# Mutating a nanobody against rubrerythrin

The target is rubrerythrin from Caldanaerobius: MTEYYDFISKVYYALIDEAKAIKSYNVLLKMAPEEDIEIIKSIIEDEEKHYRYFLSMYMSMTYQAPPMFEIEVHLADEYADALEDALNDELGAAKYYMQILLLAPNMYYKERIHSIIVDEQIHATKLEHVYVKED

The starting nanobody, numbered sequentially rather than by an antibody scheme: QVQLVETGGGLVQPGGSLRLSCAASGFTFKDYFFGWARQVPGKGLEWVSYIDADGFTVYQDSVKGRFTISRDNAKSTVYLQMNSLKPEDTAVYYCATGLFDIEDYSPKTSWGQGTQVTVSS

Predicted structure:
């Protein structure tokens, strides 16, 4: 498998992962108390931005729209548990996206993926703060 | 609602120039990538160029050095400057962007209605 194909495959998985994040945070938003709503909305906006970057990378390198996919999300019943799961998901995404960064074929894609990794880490920090406050 | 409206097509002689415009509305323009694709008569749809939110551009080999994609975030408009036009460039040109379907979050492409470019003497 070439580095090109490996990169495209990982970008496609990242696109699915971002879609899951967007859907999960929209569910989490319905569980959130008033004081947490704006932080969660800001994270959703970032995840939508990440989705667009990965979609752009996919289309520019393959000259095709990615295959359609379907996603299902299931959040914990308790808001605090759902926050902890989201935090862990953000950290997992950051770690996985590092693999994509290492395979990126040019500096523009590396810079974009790096900015996404930073955002995922910032999200984890924000979620930790929200989680502690709810305790 | 996302809307993309192309203008600037027309009839031009080989070697001539045209500038296509794509006016976009219904979303935060600066955050989106855009592409131009064309439908050549009797052939399928092929992409020509695209520009991401940060201004990074990609071109199909057959148009490199002749076509320039650009964006004006203040006017919510994407342009395709086409120079040194050839009869092979005759096509309906479409502006496009990428979204996701709100219900299943799968990737979705939004297209304009297209503008005809005809290169002929």
């Amino acid at each position: 498998m070439t580095e090109y194909y490996d990169f495209i495959s990982k970008v496609y998985y990242a696109l699915i992962d971002e879609a899951k994040a967007i859907k999960s945070y929209n569910v989490l938003l319905k569980m959130a108390p008033e004081e947490d709503i704006e932080i969660i909305k800001s994270i959703i906006e970032d995840e939508e931005k990440h989705y667009r970057y990965f979609l752009s990378m996919y289309m520019s390198m393959t000259y095709q729209a990615p295959p359609m996919f379907e996603i299902e999300v299931h959040l914990a019943d308790e808001y605090a548990d759902a926050l902890e799961d989201a935090l862990n998901d953000e950290l997992g995404a950051a770690k996985y996206y590092m693999q994509i960064l290492l395979l990126a074929p040019n500096m523009y894609y590396k810079e974009r993926i790096h900015s996404i990794i930073v955002d995922e880490q910032i999200h984890a920090t924000k979620l930790e703060h929200v989680y502690v406050k709810e305790d | 609602q996302v809307q993309l409206v192309e203008t600037g097509g027309g009839l031009v002689q080989p070697g001539g120039s045209l500038r296509l415009s794509c006016a976009a509305s219904g979303f935060t323009f600066k955050d989106y990538f855009f592409g131009w694709a064309r439908q050549v008569p009797g052939k399928g749809l092929e992409w020509v160029s695209y520009i991401d939110a940060d201004g990074f551009t990609v071109y199909q080999d057959s148009v490199k050095g002749r076509f320039t994609i650009s964006r004006d975030n203040a006017k919510s408009t994407v342009y395709l400057q086409m120079n040194s036009l050839k009869p092979e460039d005759t096509a309906v040109y479409y502006c496009a962007t990428g979204l996701f379907d709100i219900e299943d979050y799968s990737p979705k492409t939004s297209w304009g209605q297209g503008t005809q470019v005809t290169v002929s003497s």

All structures and effects on binding here are computed predictions, untested by experiment.

## Candidate 1: V58I

Problem: The binder's V58, in CDR2, rests against target S60. Is V58I enhancing, neutral or detrimental for predicted affinity?

Solution: Detrimental, in the model. Isoleucine meets target Y109 instead of S60, apparently a poor trade. The starting design remains the parent, the best design so far and the base for the next mutation.

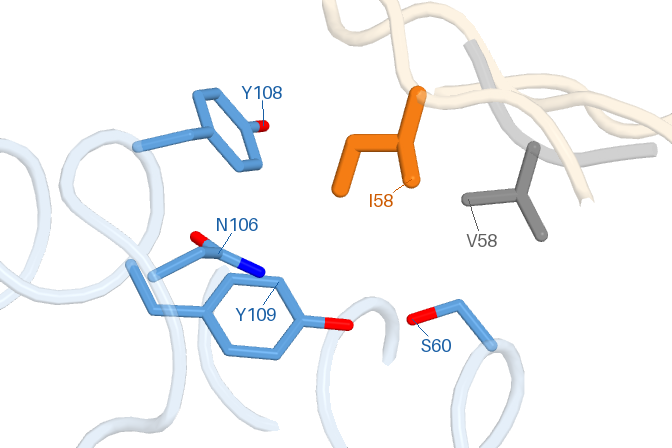
V58I, with the old side chain gray, the new one orange, and target S60, N106, Y108 and Y109 blue. The close-ups each come from a single predicted structure, whose polar contacts are dashed; the text follows the consensus of the predictions, so the two can differ.

## Candidate 2: G98D

Problem: In CDR3, G98 only grazes target L55. Does G98D push predicted affinity up or down?

Solution: Sharply down, with no reliable binding pose in the model. A charged side chain may fit badly beside a leucine, or the loop may need glycine's flexibility.

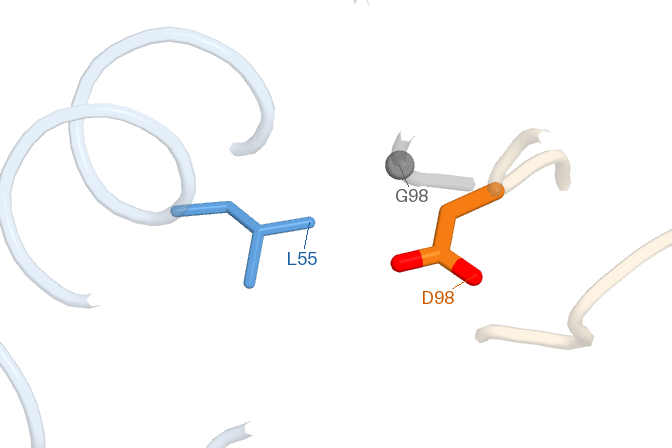
G98D beside target L55.

## Candidate 3: D31W

Problem: D31, in CDR1, makes a backbone hydrogen bond to target R52. How does D31W compare with the parent?

Solution: It probably underperforms. Tryptophan keeps the bond and leans against R52, while binder Y105 gains a hydrogen bond to target N26. These added contacts do not explain the decline.

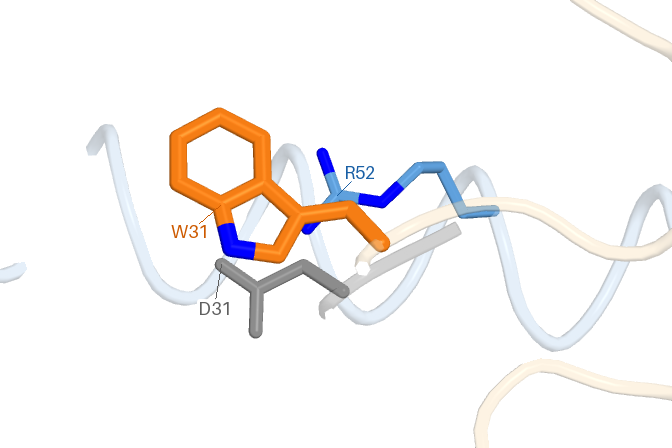
D31W beside target R52.

## Candidate 4: D54W

Problem: D54, in CDR2, touches target Y53 and R112, hydrogen bonding to the first and forming a salt bridge with the second. Is D54W good or bad for binding?

Solution: Very bad, by prediction, and no dependable pose emerges. Tryptophan removes the charge that pairs with arginine and adds considerable bulk; either could be responsible.

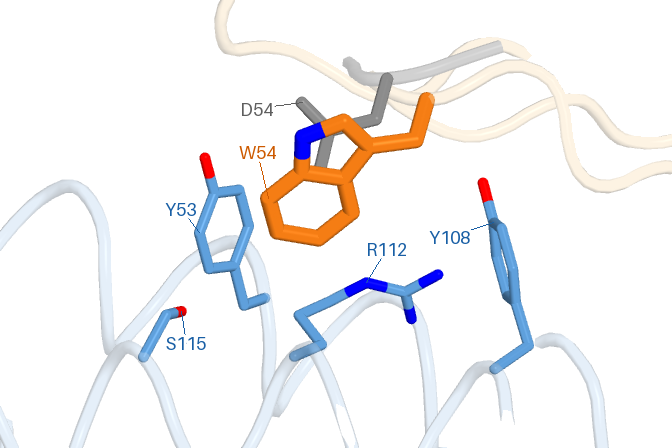
D54W with target Y53, Y108, R112 and S115.

## Candidate 5: Y32D

Problem: Y32, in CDR1, lies against target R52. Would you class Y32D as enhancing, neutral or detrimental?

Solution: Strongly detrimental to predicted binding, and the model cannot place the nanobody with confidence. Aspartate can pair with arginine, but only at the proper distance and angle. The broad tyrosine ring probably supplies packing that a short acid cannot.

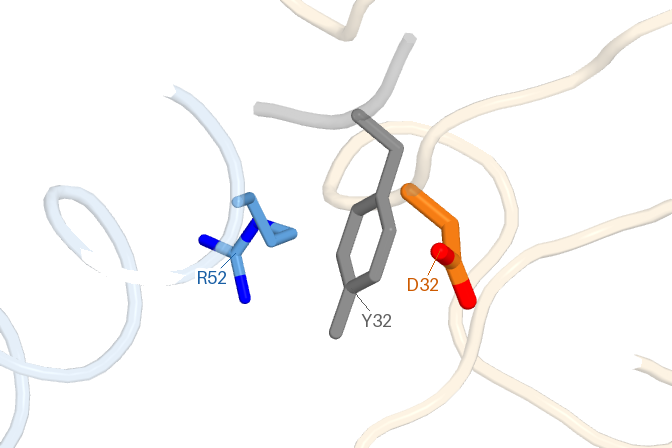
Y32D next to target R52.

## Candidate 6: D54S

Problem: Binder D54 holds target Y53 by a hydrogen bond and R112 by a salt bridge. Does D54S move affinity up or down?

Solution: Far down, the model suggests, again without a reliable pose. Small, polar serine fails as bulky tryptophan does, which points to the missing negative charge more than to size.

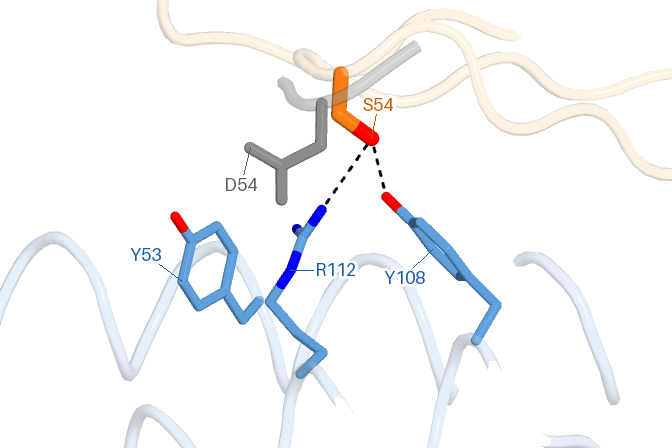
D54S with target Y53, Y108 and R112.

## Candidate 7: F56L

Problem: F56, in CDR2, nestles against target Y108 and Y109. How does F56L fare against the parent?

Solution: It probably falls short. Leucine keeps target Y108 but exchanges Y109 for R112. An aromatic ring seems to suit this pair of tyrosines better than a branched aliphatic chain.

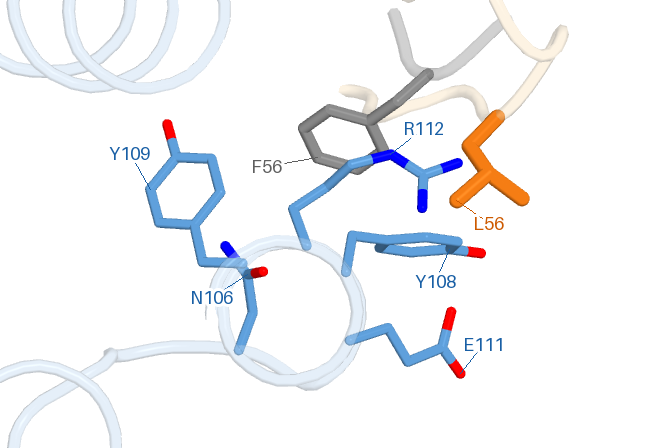
F56L with target N106, Y108, Y109, E111 and R112.

## Candidate 8: S106N

Problem: S106, in CDR3, makes only glancing contact with target Y51, M68 and F69. Good or bad for binding: S106N?

Solution: Good, by prediction. The asparagine settles against target M68 and F69 and hydrogen bonds to the F69 backbone. Its amide likely reaches a loop backbone that serine is too short to engage. S106N is carried forward in the new parent.

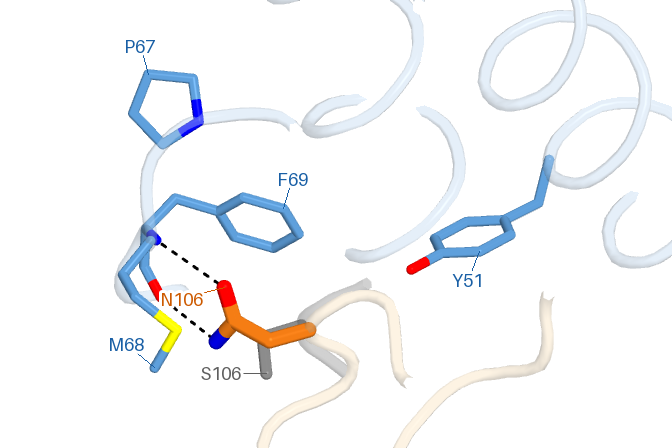
S106N with target Y51, P67, M68 and F69.

## Candidate 9: F33L

Problem: F33, in CDR1, covers L55, S56 and M59 on a target helix. Is F33L enhancing, neutral or detrimental?

Solution: Highly detrimental to modeled affinity. Leucine retains only target S56, losing both hydrophobic partners. The ring's breadth is probably needed to span neighboring turns of the helix.

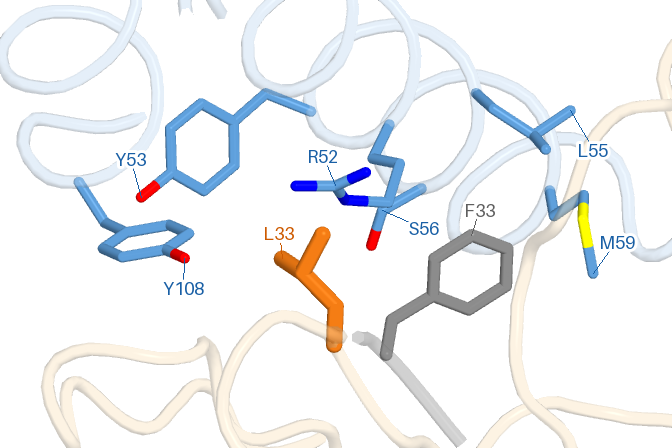
F33L with target R52, Y53, L55, S56, M59 and Y108.

## Candidate 10: D31L

Problem: Binder D31 engages target R52 through a backbone hydrogen bond. Does D31L send affinity up or down?

Solution: Down, in the prediction. The bond survives, but binder F56 loses target Y109 and binder V58 loses target S60. Since tryptophan also does worse here, aspartate's charge may help near R52 even without a salt bridge.

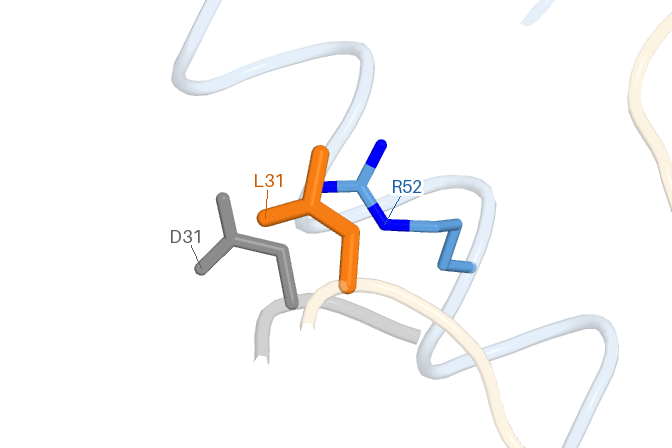
D31L near target R52.

## Candidate 11: V58I with S106N in place

Problem: Binder V58 still touches target S60 in the parent carrying S106N. How does V58I compare on this background?

Solution: It probably underperforms by a wide margin. This time isoleucine keeps target S60 and adds Y63, and binder W47 gains a hydrogen bond to the Y63 backbone. The contacts leave the loss unexplained, but valine is preferred on both backgrounds.

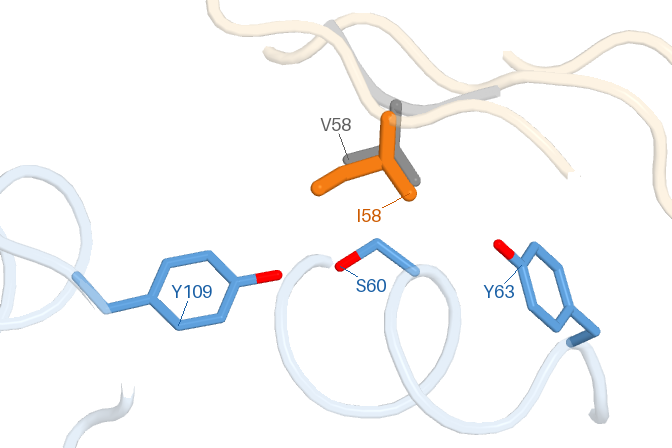
V58I with target S60, Y63 and Y109.

## Candidate 12: F56P

Problem: The ring of binder F56 contacts target Y108 and Y109. Is F56P good or bad for binding?

Solution: Very bad, according to the model. Proline keeps only Y108. Binder D52 gains a hydrogen bond to target S56, but binder D54 loses its bond to target Y53 and binder V58 leaves target S60. Besides removing the aromatic ring, proline may distort CDR2 by constraining its backbone.

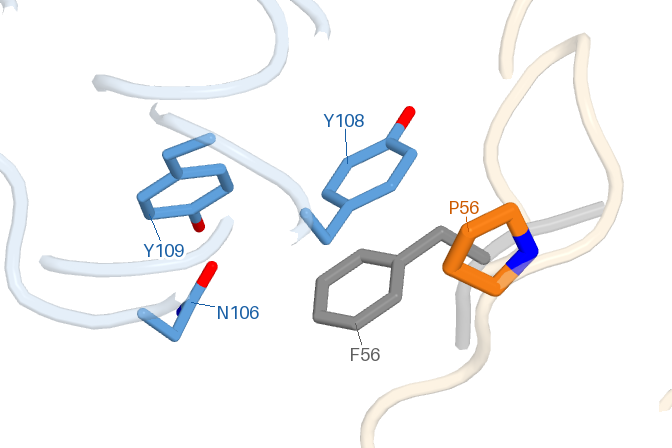
F56P with target N106, Y108 and Y109.

## Candidate 13: F56Y

Problem: Binder F56 sits against target Y108 and Y109, and F56Y adds a hydroxyl to its ring. Enhancing, neutral or detrimental?

Solution: Enhancing, by prediction. Tyrosine holds both aromatic partners and hydrogen bonds to the target's N106. The gain likely comes from adding a polar contact while preserving the packing that leucine and proline give up. F56Y joins S106N in the parent.

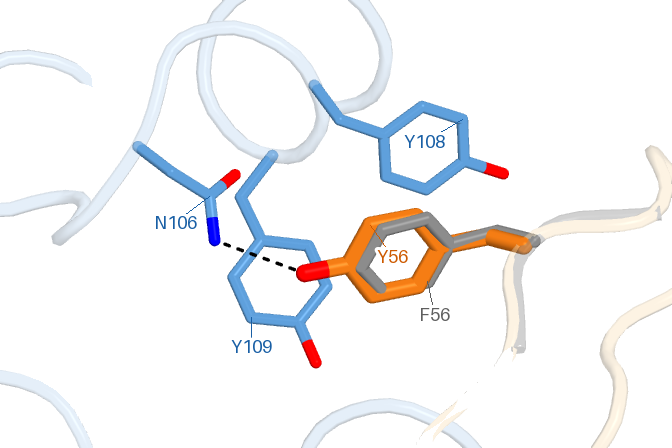
F56Y with target N106, Y108 and Y109.

## Candidate 14: A53S

Problem: A53, in CDR2, lightly brushes target Y53. Does A53S push affinity up or down?

Solution: Steeply down, in the model. Serine skims target Y53 and R112, and binder D52 gains a salt bridge to R112. However, binder D54 loses its hydrogen bond and packing with Y53, and binder Y56 loses target Y109. One added hydroxyl appears to unsettle the surrounding network.

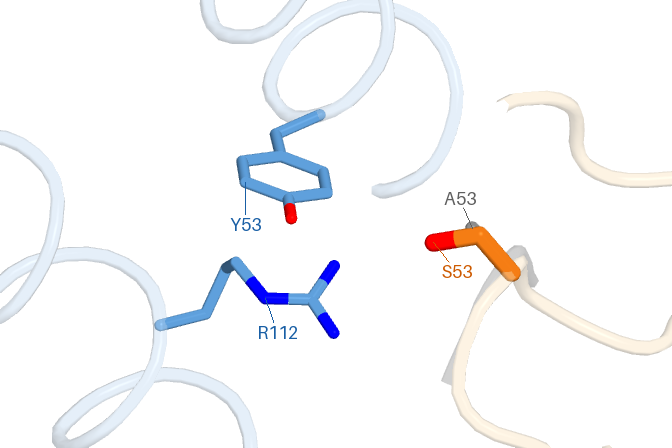
A53S with target Y53 and R112.

## Candidate 15: D104T

Problem: D104, in CDR3, has only marginal contact with target F69 and I71. How does D104T measure up to the parent?

Solution: It probably does worse. Threonine makes the same faint contacts, so they offer no explanation. Aspartate might instead support the loop's shape or its exposure to water.

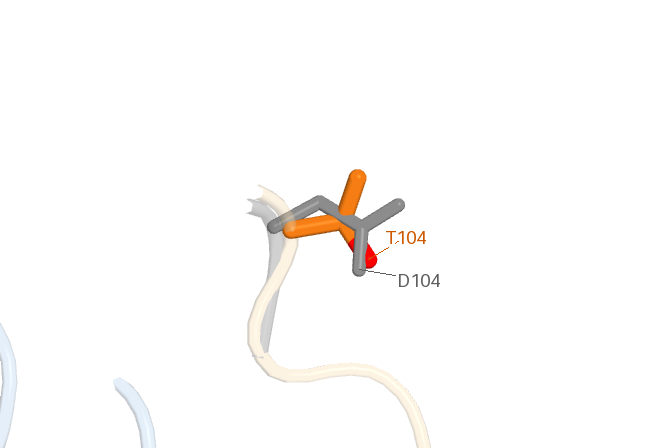
D104T, with no target residue close enough to be drawn.

## Candidate 16: D104I

Problem: Binder D104 lies at the fringe of target F69 and I71. Good or bad for binding: D104I?

Solution: Very bad, as computed. Isoleucine just grazes target M68. Binder F100 trades target E48 for A19, binder Y105 loses its backbone hydrogen bond to target Y51, and binder D54 no longer rests on target Y53. Threonine and isoleucine both branch near the backbone, which may disfavor this loop shape, and isoleucine also gives up polarity.

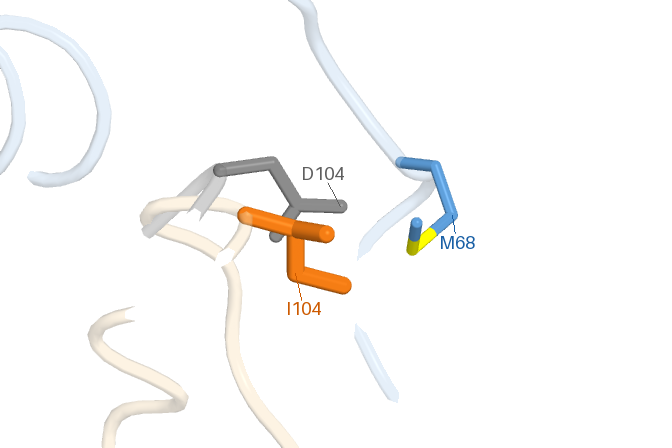
D104I near target M68.

## Candidate 17: L99D

Problem: L99, in CDR3, scarcely reaches target Y51 and L55. Is L99D enhancing, neutral or detrimental?

Solution: Enhancing for predicted affinity. Aspartate lies against target R52 and forms a salt bridge with it, while binder D54 gains packing with target Y108. The likely benefit is that an underused hydrophobic side chain becomes a charge partner. L99D is added to the parent.

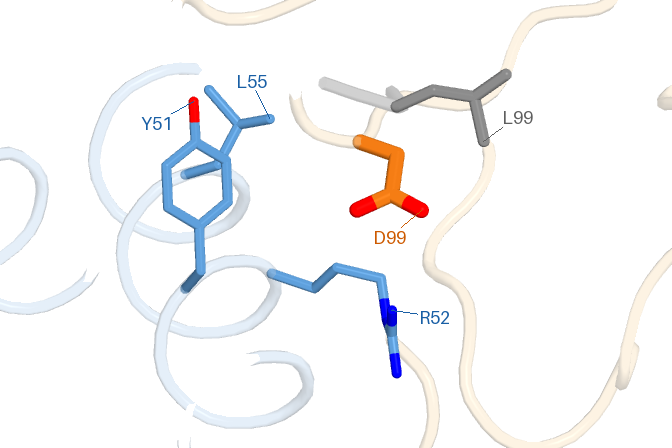
L99D with target Y51, R52 and L55.

## Candidate 18: Y32G

Problem: Binder Y32 leans on target R52, and Y32G removes its side chain. How does this candidate compare with the parent?

Solution: It probably underperforms badly. Glycine makes no lasting contact, and the nanobody shifts. Binder F33, L45 and W47 pick up target R52, Y63 and S60, respectively, while binder W47 and Y50 lose target M59 and Y50 also loses S60. Together with Y32D, this suggests that the ring helps set the binding orientation. The parent stands.

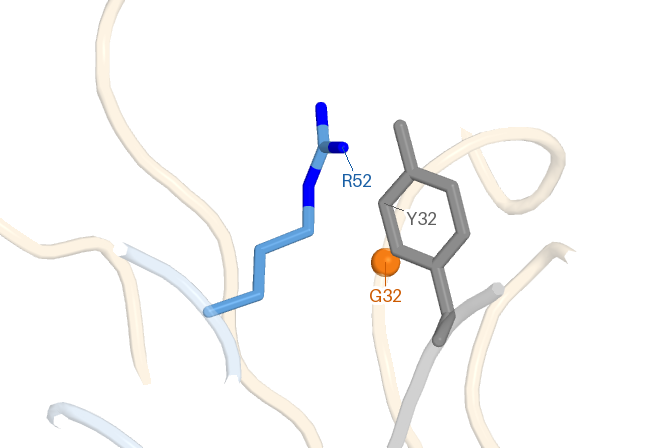
Y32G next to target R52.

## The final design: F56Y/L99D/S106N

The best design overall is candidate 17: QVQLVETGGGLVQPGGSLRLSCAASGFTFKDYFFGWARQVPGKGLEWVSYIDADGYTVYQDSVKGRFTISRDNAKSTVYLQMNSLKPEDTAVYYCATGDFDIEDYNPKTSWGQGTQVTVSS

With these three mutations it is predicted to bind far better than the starting nanobody, and its interface is modeled with confidence.

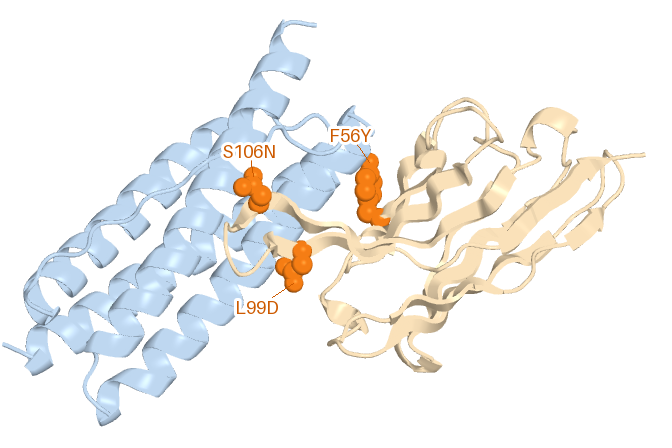
The final complex, with the target pale blue, the binder pale orange and the F56Y/L99D/S106N side chains as orange spheres.

## What this target wants from a binder

The predictions favor aromatic side chains against the target's helices. Binder Y32 meets target R52, binder F33 spans target L55, S56 and M59, and binder Y56 rests on target Y108 and Y109 while bonding to target N106. Binder W47, Y50, F100, Y105 and P107 supply further packing, though no candidate tests alternatives there.

They also favor polar groups with a partner in reach: aspartate at binder 54 for target R112, aspartate at binder 99 for target R52, and asparagine at binder 106 for the backbone of target F69. Placement matters, since aspartate at binder 32 or 98 costs the model its pose.

The predictions argue against removing the rings at binder 32, 33 and 56, enlarging binder A53, V58 or G98, or replacing binder D31, D54 or D104 with uncharged residues. Extra contacts alone do not ensure better predicted binding. Each favored mutation adds a specific hydrogen bond or salt bridge while leaving the established interface intact.